# A minibinder against a HicA family toxin

The target was an addiction module toxin of the HicA family.

Target sequence: MPKLKRISGEEAIKRLEKLGFKQIRRRGSHVVLKKQTSEGEIGCVVPLHKELAIGALRGILKQAKLTVEEFSKV

Starting binder sequence: SEAERIFERLEEYADMLSELFDEFEGDEEAQEILAKTFQIAQTFIKLYIQLLDGEEYAEEEIERELRKYGFSSAYELLDFLTSVVDYFTQ

A model of the two together, with the target as the first chain:
Amino acid sequence: MPKLKRISGEEAIKRLEKLGFKQIRRRGSHVVLKKQTSEGEIGCVVPLHKELAIGALRGILKQAKLTVEEFSKV
Amino acid sequence: SEAERIFERLEEYADMLSELFDEFEGDEEAQEILAKTFQIAQTFIKLYIQLLDGEEYAEEEIERELRKYGFSSAYELLDFLTSVVDYFTQ
């Protein structure tokens, strides 16, 4: 089973962009990303930390409506 | 502004919550509480960024989301975040 690894906020954003998200706005140390889908808009927030805790990354993926498998393949 | 101050406190709590995941690694009950709390904080960070960016209806959306979680105000939300962080840092 794929496991999440500790990655930076910048790396998380890069992977989210490959999955169709676009950076919309940054304020402070947080970036809002949005993806348009046939069912509407999905948004998530990524903190620009040098290393994201696994639990924080899981929360971001849940907000983005992504599975660990989908995120790990990019 | 008041919105900026609230955003900054939300940001601070989200950062503190993210560090607590590491301190309670292996404690599944703690991880579940931290994950739910972190998700609430991130939701409101998103909404406050929209508000500060001047997006229409952002204030109304914040009020709706506060009611969804049972908070009567942003200050009650901040009090909640404080209590969760305090619980895990005692």

All structures and binding effects described here are computed estimates that only experiments could confirm.

## The binder's first helix

The first variant, F21R, underperformed the starting design, the initial reference, in silico. Binder Phe21 had rested against target Ala53, Gly55 and Ala56, whereas the variant could not be placed reliably. These small, nonpolar residues probably offered little to a charged arginine.

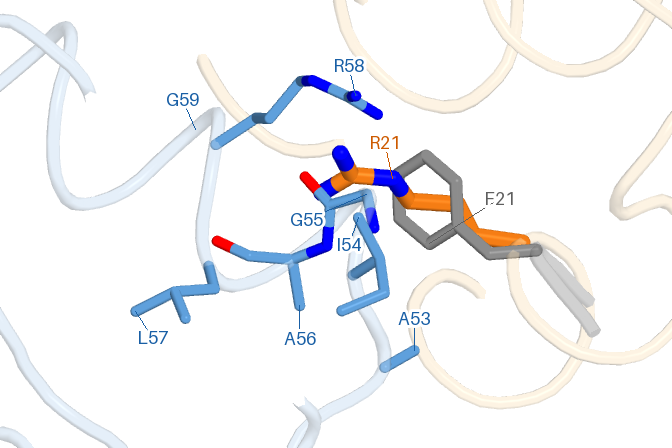
F21R laid onto the earlier design's pose near target Ala53 to Gly59, with the old side chain gray, the new one orange and target residues blue. Each close-up shows one of several predicted models, with close polar atoms joined by dashes; the description keeps to bonds found in a majority of the models.

F21D was inferior by the score, and its binding geometry was uncertain. Covering the same patch with aspartate would presumably strip water from a charge without supplying a partner.

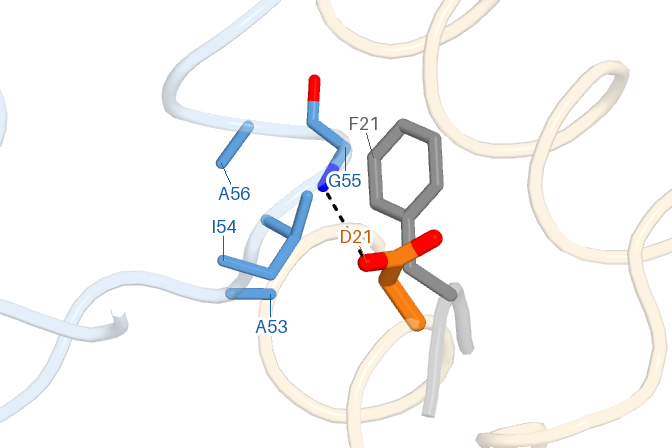
F21D beside target Ala53, Ile54, Gly55 and Ala56.

F21I also underperformed in silico, with no dependable model of the complex. Isoleucine kept the hydrophobic character of Phe21, so shape may have mattered in this setting.

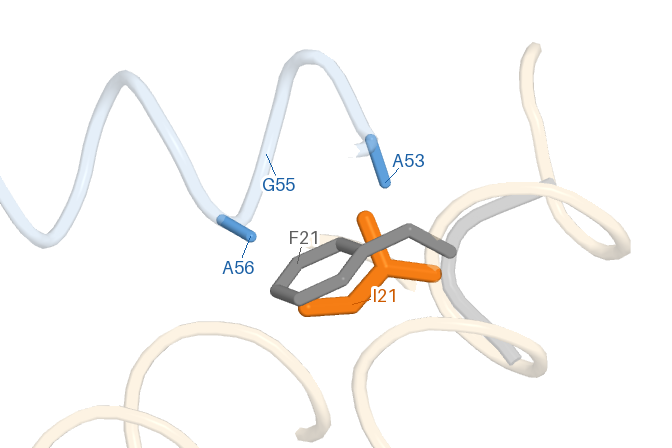
F21I beside target Ala53, Gly55 and Ala56.

By the score, D15N was inferior. Binder Asp15 had lain against target His49 and hydrogen-bonded to it, while the variant's placement was unclear. An amide may have been a poorer acceptor for the histidine than a carboxylate.

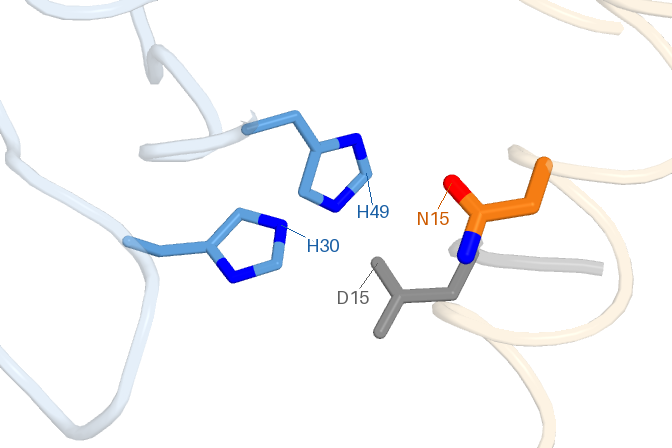
D15N with target His30 and His49.

## The binder's second helix

Q42S underperformed the reference in silico. Binder Gln42 had touched Val45, on a target strand, and hydrogen-bonded to its backbone. The variant had no well-defined pose, but serine was probably too short to reach that backbone.

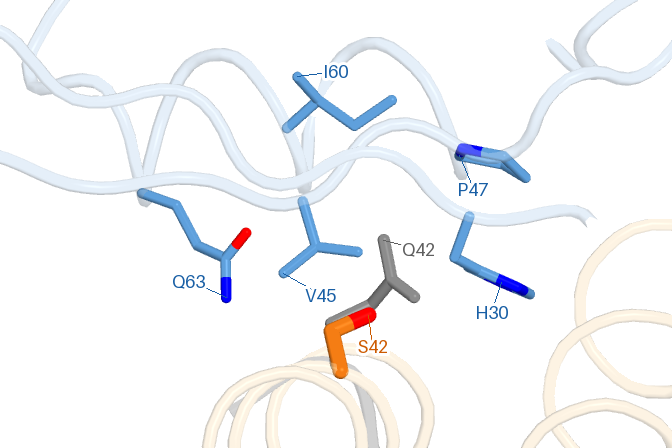
Q42S near target His30, Val45, Pro47, Ile60 and Gln63.

F38K proved inferior by the score. Binder Phe38 had covered Ala56 on the target helix, and with lysine the complex could not be modelled with confidence. A flexible, charged chain was likely a poor cover for a methyl group.

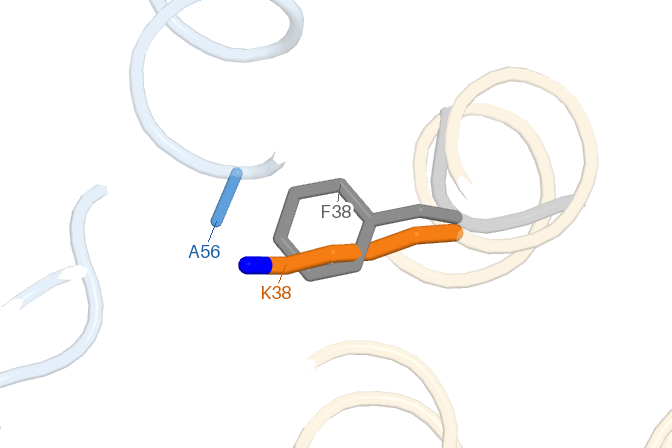
F38K laid onto the earlier design's pose at target Ala56.

Q39V outperformed the reference in silico and replaced it. Binder Gln39 had only grazed target Lys62, whereas valine packed against it, plausibly exploiting the hydrocarbon part of the lysine. Elsewhere, binder Ser18 met target Gly55 and Ala56, binder Glu19 formed a salt bridge with target Arg6, and binder Phe21 left target Ala53 and Ala56. The benefit may therefore have extended beyond the valine's own contact.

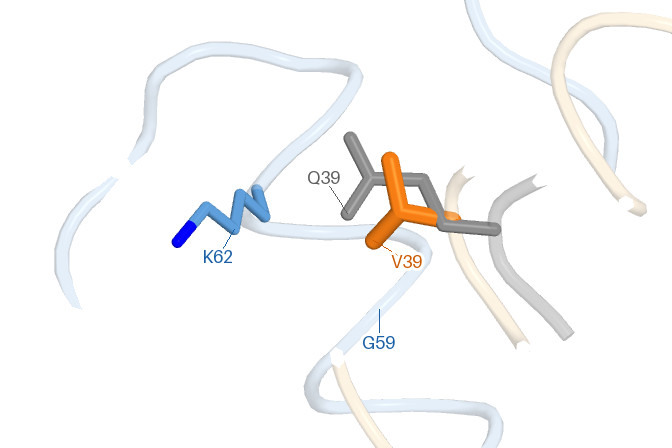
Q39V with target Gly59 and Lys62.

## The target helix and neighbouring surfaces

F21L, made on the Val39 reference, was inferior by the score. Binder Phe21 had by then lain against target Ile54, Gly55 and Arg58, while leucine touched Gly55 and Ala56. Binder Ser18 lost its packing, binder Gln42 gained packing with target Val45, and binder Glu25 replaced Glu19 in pairing with target Arg6. This rearrangement may have been less favorable overall.

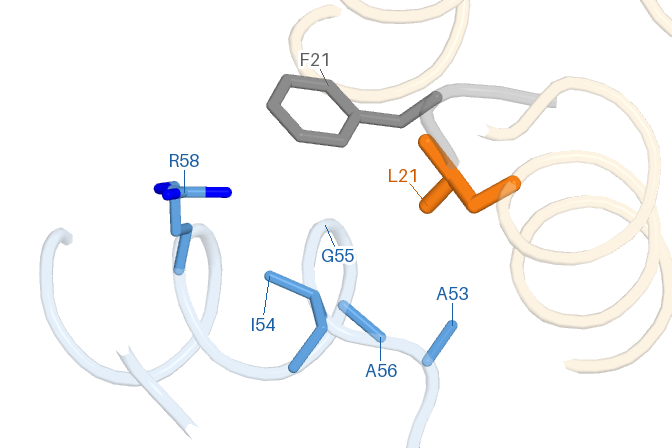
F21L near target Ala53 to Ala56 and Arg58.

D22N underperformed by a wide margin in silico. Binder Asp22 had formed a salt bridge with target Arg6, touched Ala53 and Ile54, and hydrogen-bonded to the backbone of Ile54 and Gly55. No trustworthy pose emerged with asparagine. As the two side chains are similar in size, the carboxylate was probably what mattered, pairing with arginine while accepting bonds from backbone NH groups.

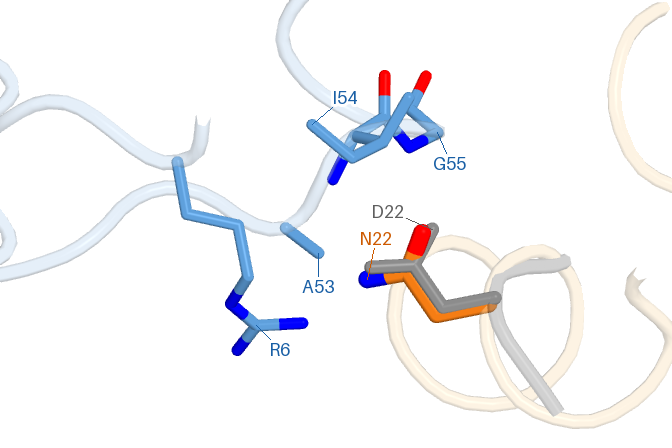
D22N laid onto the earlier design's pose near target Arg6, Ala53, Ile54 and Gly55.

The score placed I49V as inferior to the reference. Binder Ile49 had nestled against Arg25, Arg27 and Val32 on the target strands, but the variant's position was unresolved. One carbon fewer may have left the valine and arginine stems less well covered.

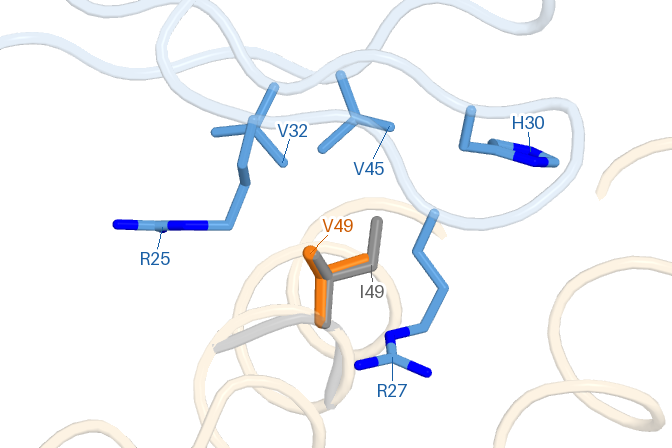
I49V among target Arg25, Arg27, His30, Val32 and Val45.

A35I outperformed the reference by a large margin in silico and was carried forward with Val39. Binder Ala35 had scarcely reached target Arg58, whereas isoleucine packed against Gly55, Arg58, Gly59 and Lys62. Glycines leave a helix backbone exposed, and the larger side chain apparently filled this shallow hollow between the arginine and lysine.

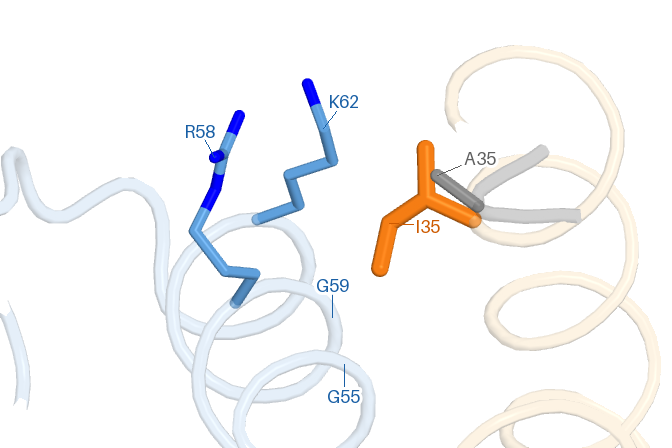
A35I with target Gly55, Arg58, Gly59 and Lys62.

E19T was inferior to this new reference by the score. The salt bridge from binder Glu19 to target Arg6 gave way to a faint touch on Ala53, and binder Ile35 lost contact with target Gly55. Threonine presumably lacked the reach and charge to engage the arginine.

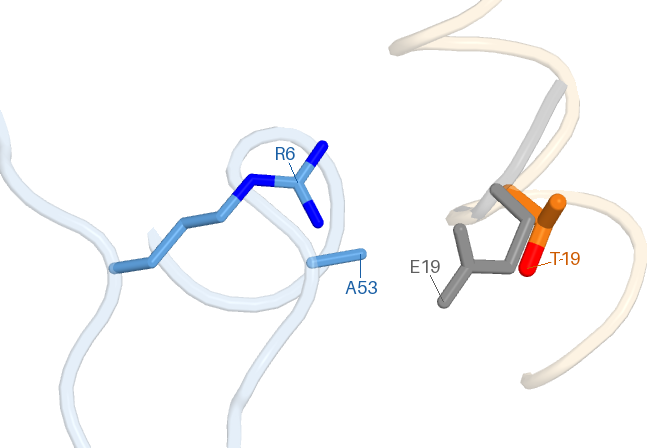
E19T with target Arg6 and Ala53.

In silico, I35N underperformed heavily. Asparagine merely brushed target Gly55, Arg58, Gly59 and Lys62, where isoleucine had packed, and nearby contacts shifted, including those of binder Ser18 and Phe21. Together with the alanine result, this suggested that the hollow called for nonpolar bulk.

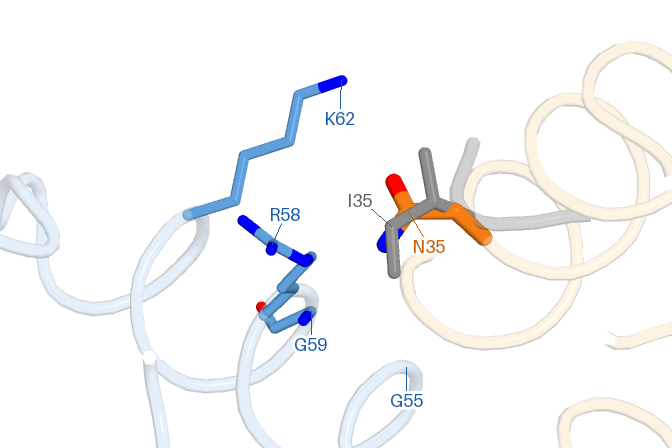
I35N with target Gly55, Arg58, Gly59 and Lys62.

F21V was about level by the score, and the reference was retained. Of the phenylalanine's target partners, Ile54, Gly55 and Arg58, valine kept only Gly55. Binder Ile35 lost its packing on target Gly55 and Gly59, but binder Gln31 gained a hydrogen bond to target Arg58, perhaps compensating. The ring thus seemed dispensable in this background, although the contacts did not explain why valine was tolerated when isoleucine and leucine had underperformed on earlier references.

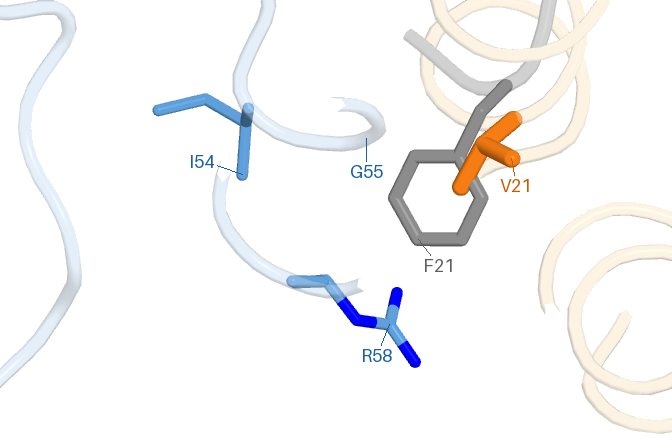
F21V with target Ile54, Gly55 and Arg58.

## The binder's loop and flanking helices

E25T underperformed in silico. Position 25 lay in the loop between the binder's first two helices, and neither glutamate nor threonine held a steady contact with the target. The contacts left this result unexplained.

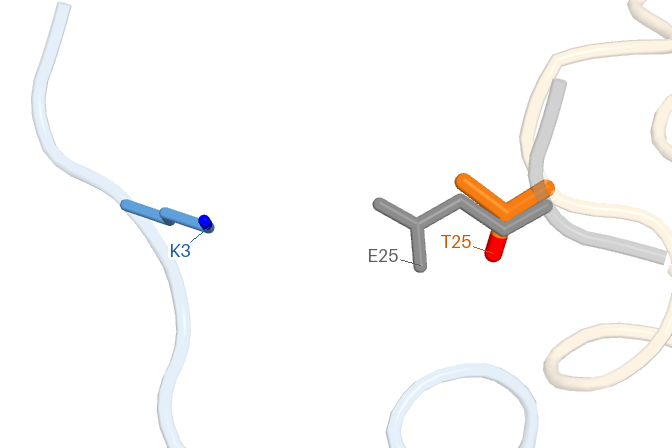
E25T with target Lys3.

E19L was inferior by the score. Like threonine, leucine gave up the salt bridge to target Arg6 and only skimmed Ala53. Polar and nonpolar replacements had fared alike, which pointed to the lost charge as the cost.

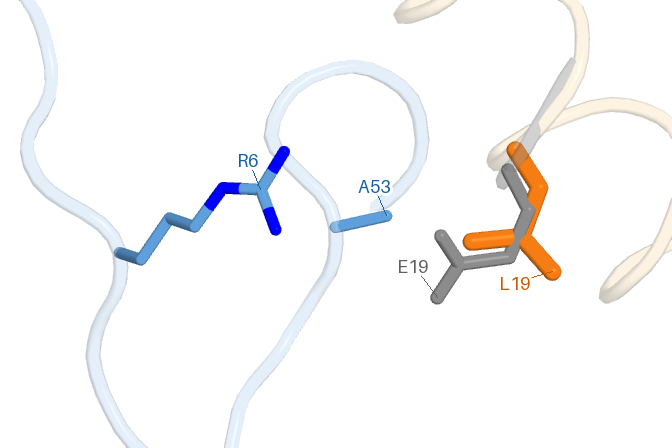
E19L with target Arg6 and Ala53.

D22V was far inferior by the score. Valine lost the aspartate's salt bridge to target Arg6 and its backbone hydrogen bonds, and hardly reached target Ile54 and Gly55. Binder Phe7 also parted from target Arg27, and binder Phe21 from target Ile54. As with asparagine, the missing carboxylate was the likely cause.

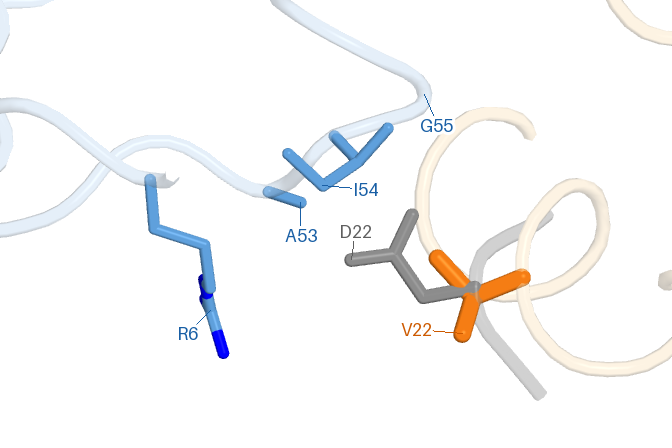
D22V with target Arg6, Ala53, Ile54 and Gly55.

E25L outperformed the reference in silico and took its place. Leucine, like glutamate, made no lasting target contact. Binder Phe21 moved from target Ile54 and Arg58 back to Ala53 and Ala56, binder Gln42 packed against target Val45, and binder Ser18 left target Ala56. The effect was presumably indirect, perhaps through loop conformation. Removal of charge alone could not account for it, since threonine had underperformed.

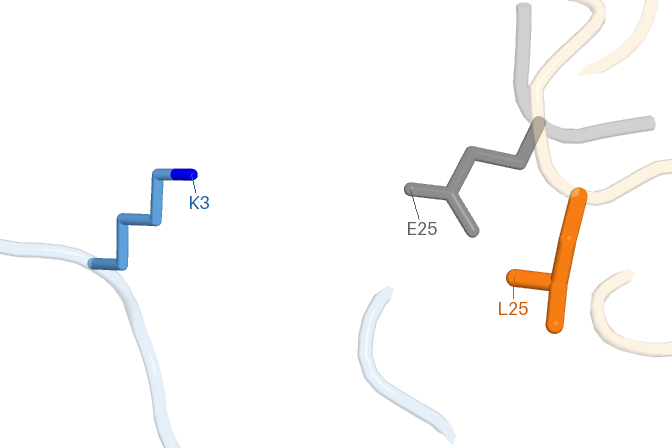
E25L with target Lys3.

F38Y markedly underperformed the reference in silico. Tyrosine kept the contact with target Ala56 and added Gly59, but binder Ile35 lost target Lys62, and binder Phe21 shifted from target Ala53 and Ala56 to Ile54 and Arg58. The hydroxyl may have crowded the site or been buried without a partner. Like lysine, it brought a polar group to an apparently nonpolar site.

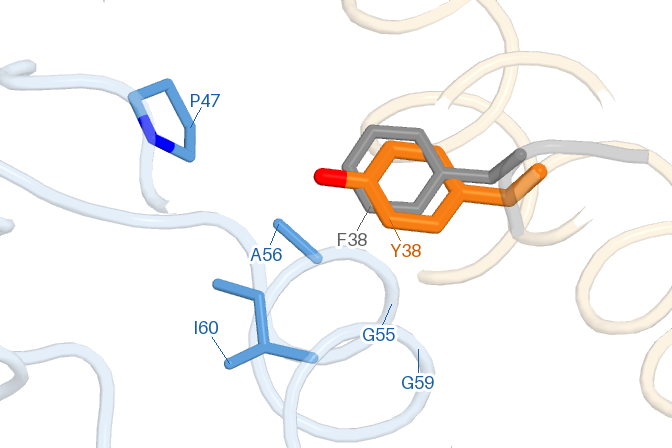
F38Y near target Pro47, Gly55, Ala56, Gly59 and Ile60.

## The interface as a whole

The best design combined Q39V, A35I and E25L. It was far superior to the starting design by the score, and its interface was predicted with confidence.

Final binder sequence: SEAERIFERLEEYADMLSELFDEFLGDEEAQEILIKTFVIAQTFIKLYIQLLDGEEYAEEEIERELRKYGFSSAYELLDFLTSVVDYFTQ

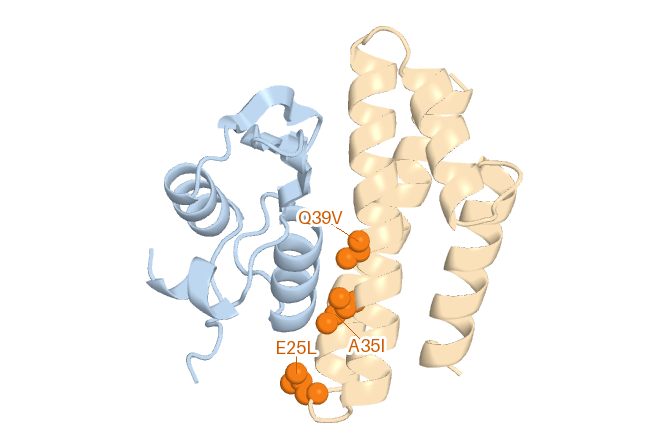
The whole final complex, with the target pale blue, the binder pale orange and the side chains that differ from the start as orange spheres.

The predictions favored nonpolar cover for the small residues of the target helix. Binder Ile35 lay against target Gly55, Arg58 and Lys62, binder Phe38 against Ala56, and binder Val39, in the final model, against Gly59. Binder Phe21 covered target Ala53, Gly55 and Ala56, and only valine matched it, in the one background tried.

Around this patch, the predictions favored binder carboxylates: above all Asp22 facing target Arg6, along with Glu19, and Asp15 at target His49. On the target strands, they preferred the reach of binder Gln42 to the Val45 backbone and the bulk of binder Ile49 against Arg25, Arg27 and Val32. The modelled salt bridges from binder Glu28, Asp53 and Glu55 to target arginines were never tested by mutation. Leucine was preferred at binder position 25, for reasons that remained unclear.

For predicted binding, the changes to avoid were charge at binder position 21, polar groups at 35 or 38, shorter side chains at 42 or 49, and loss of the acid at 15, 19 or, especially, 22.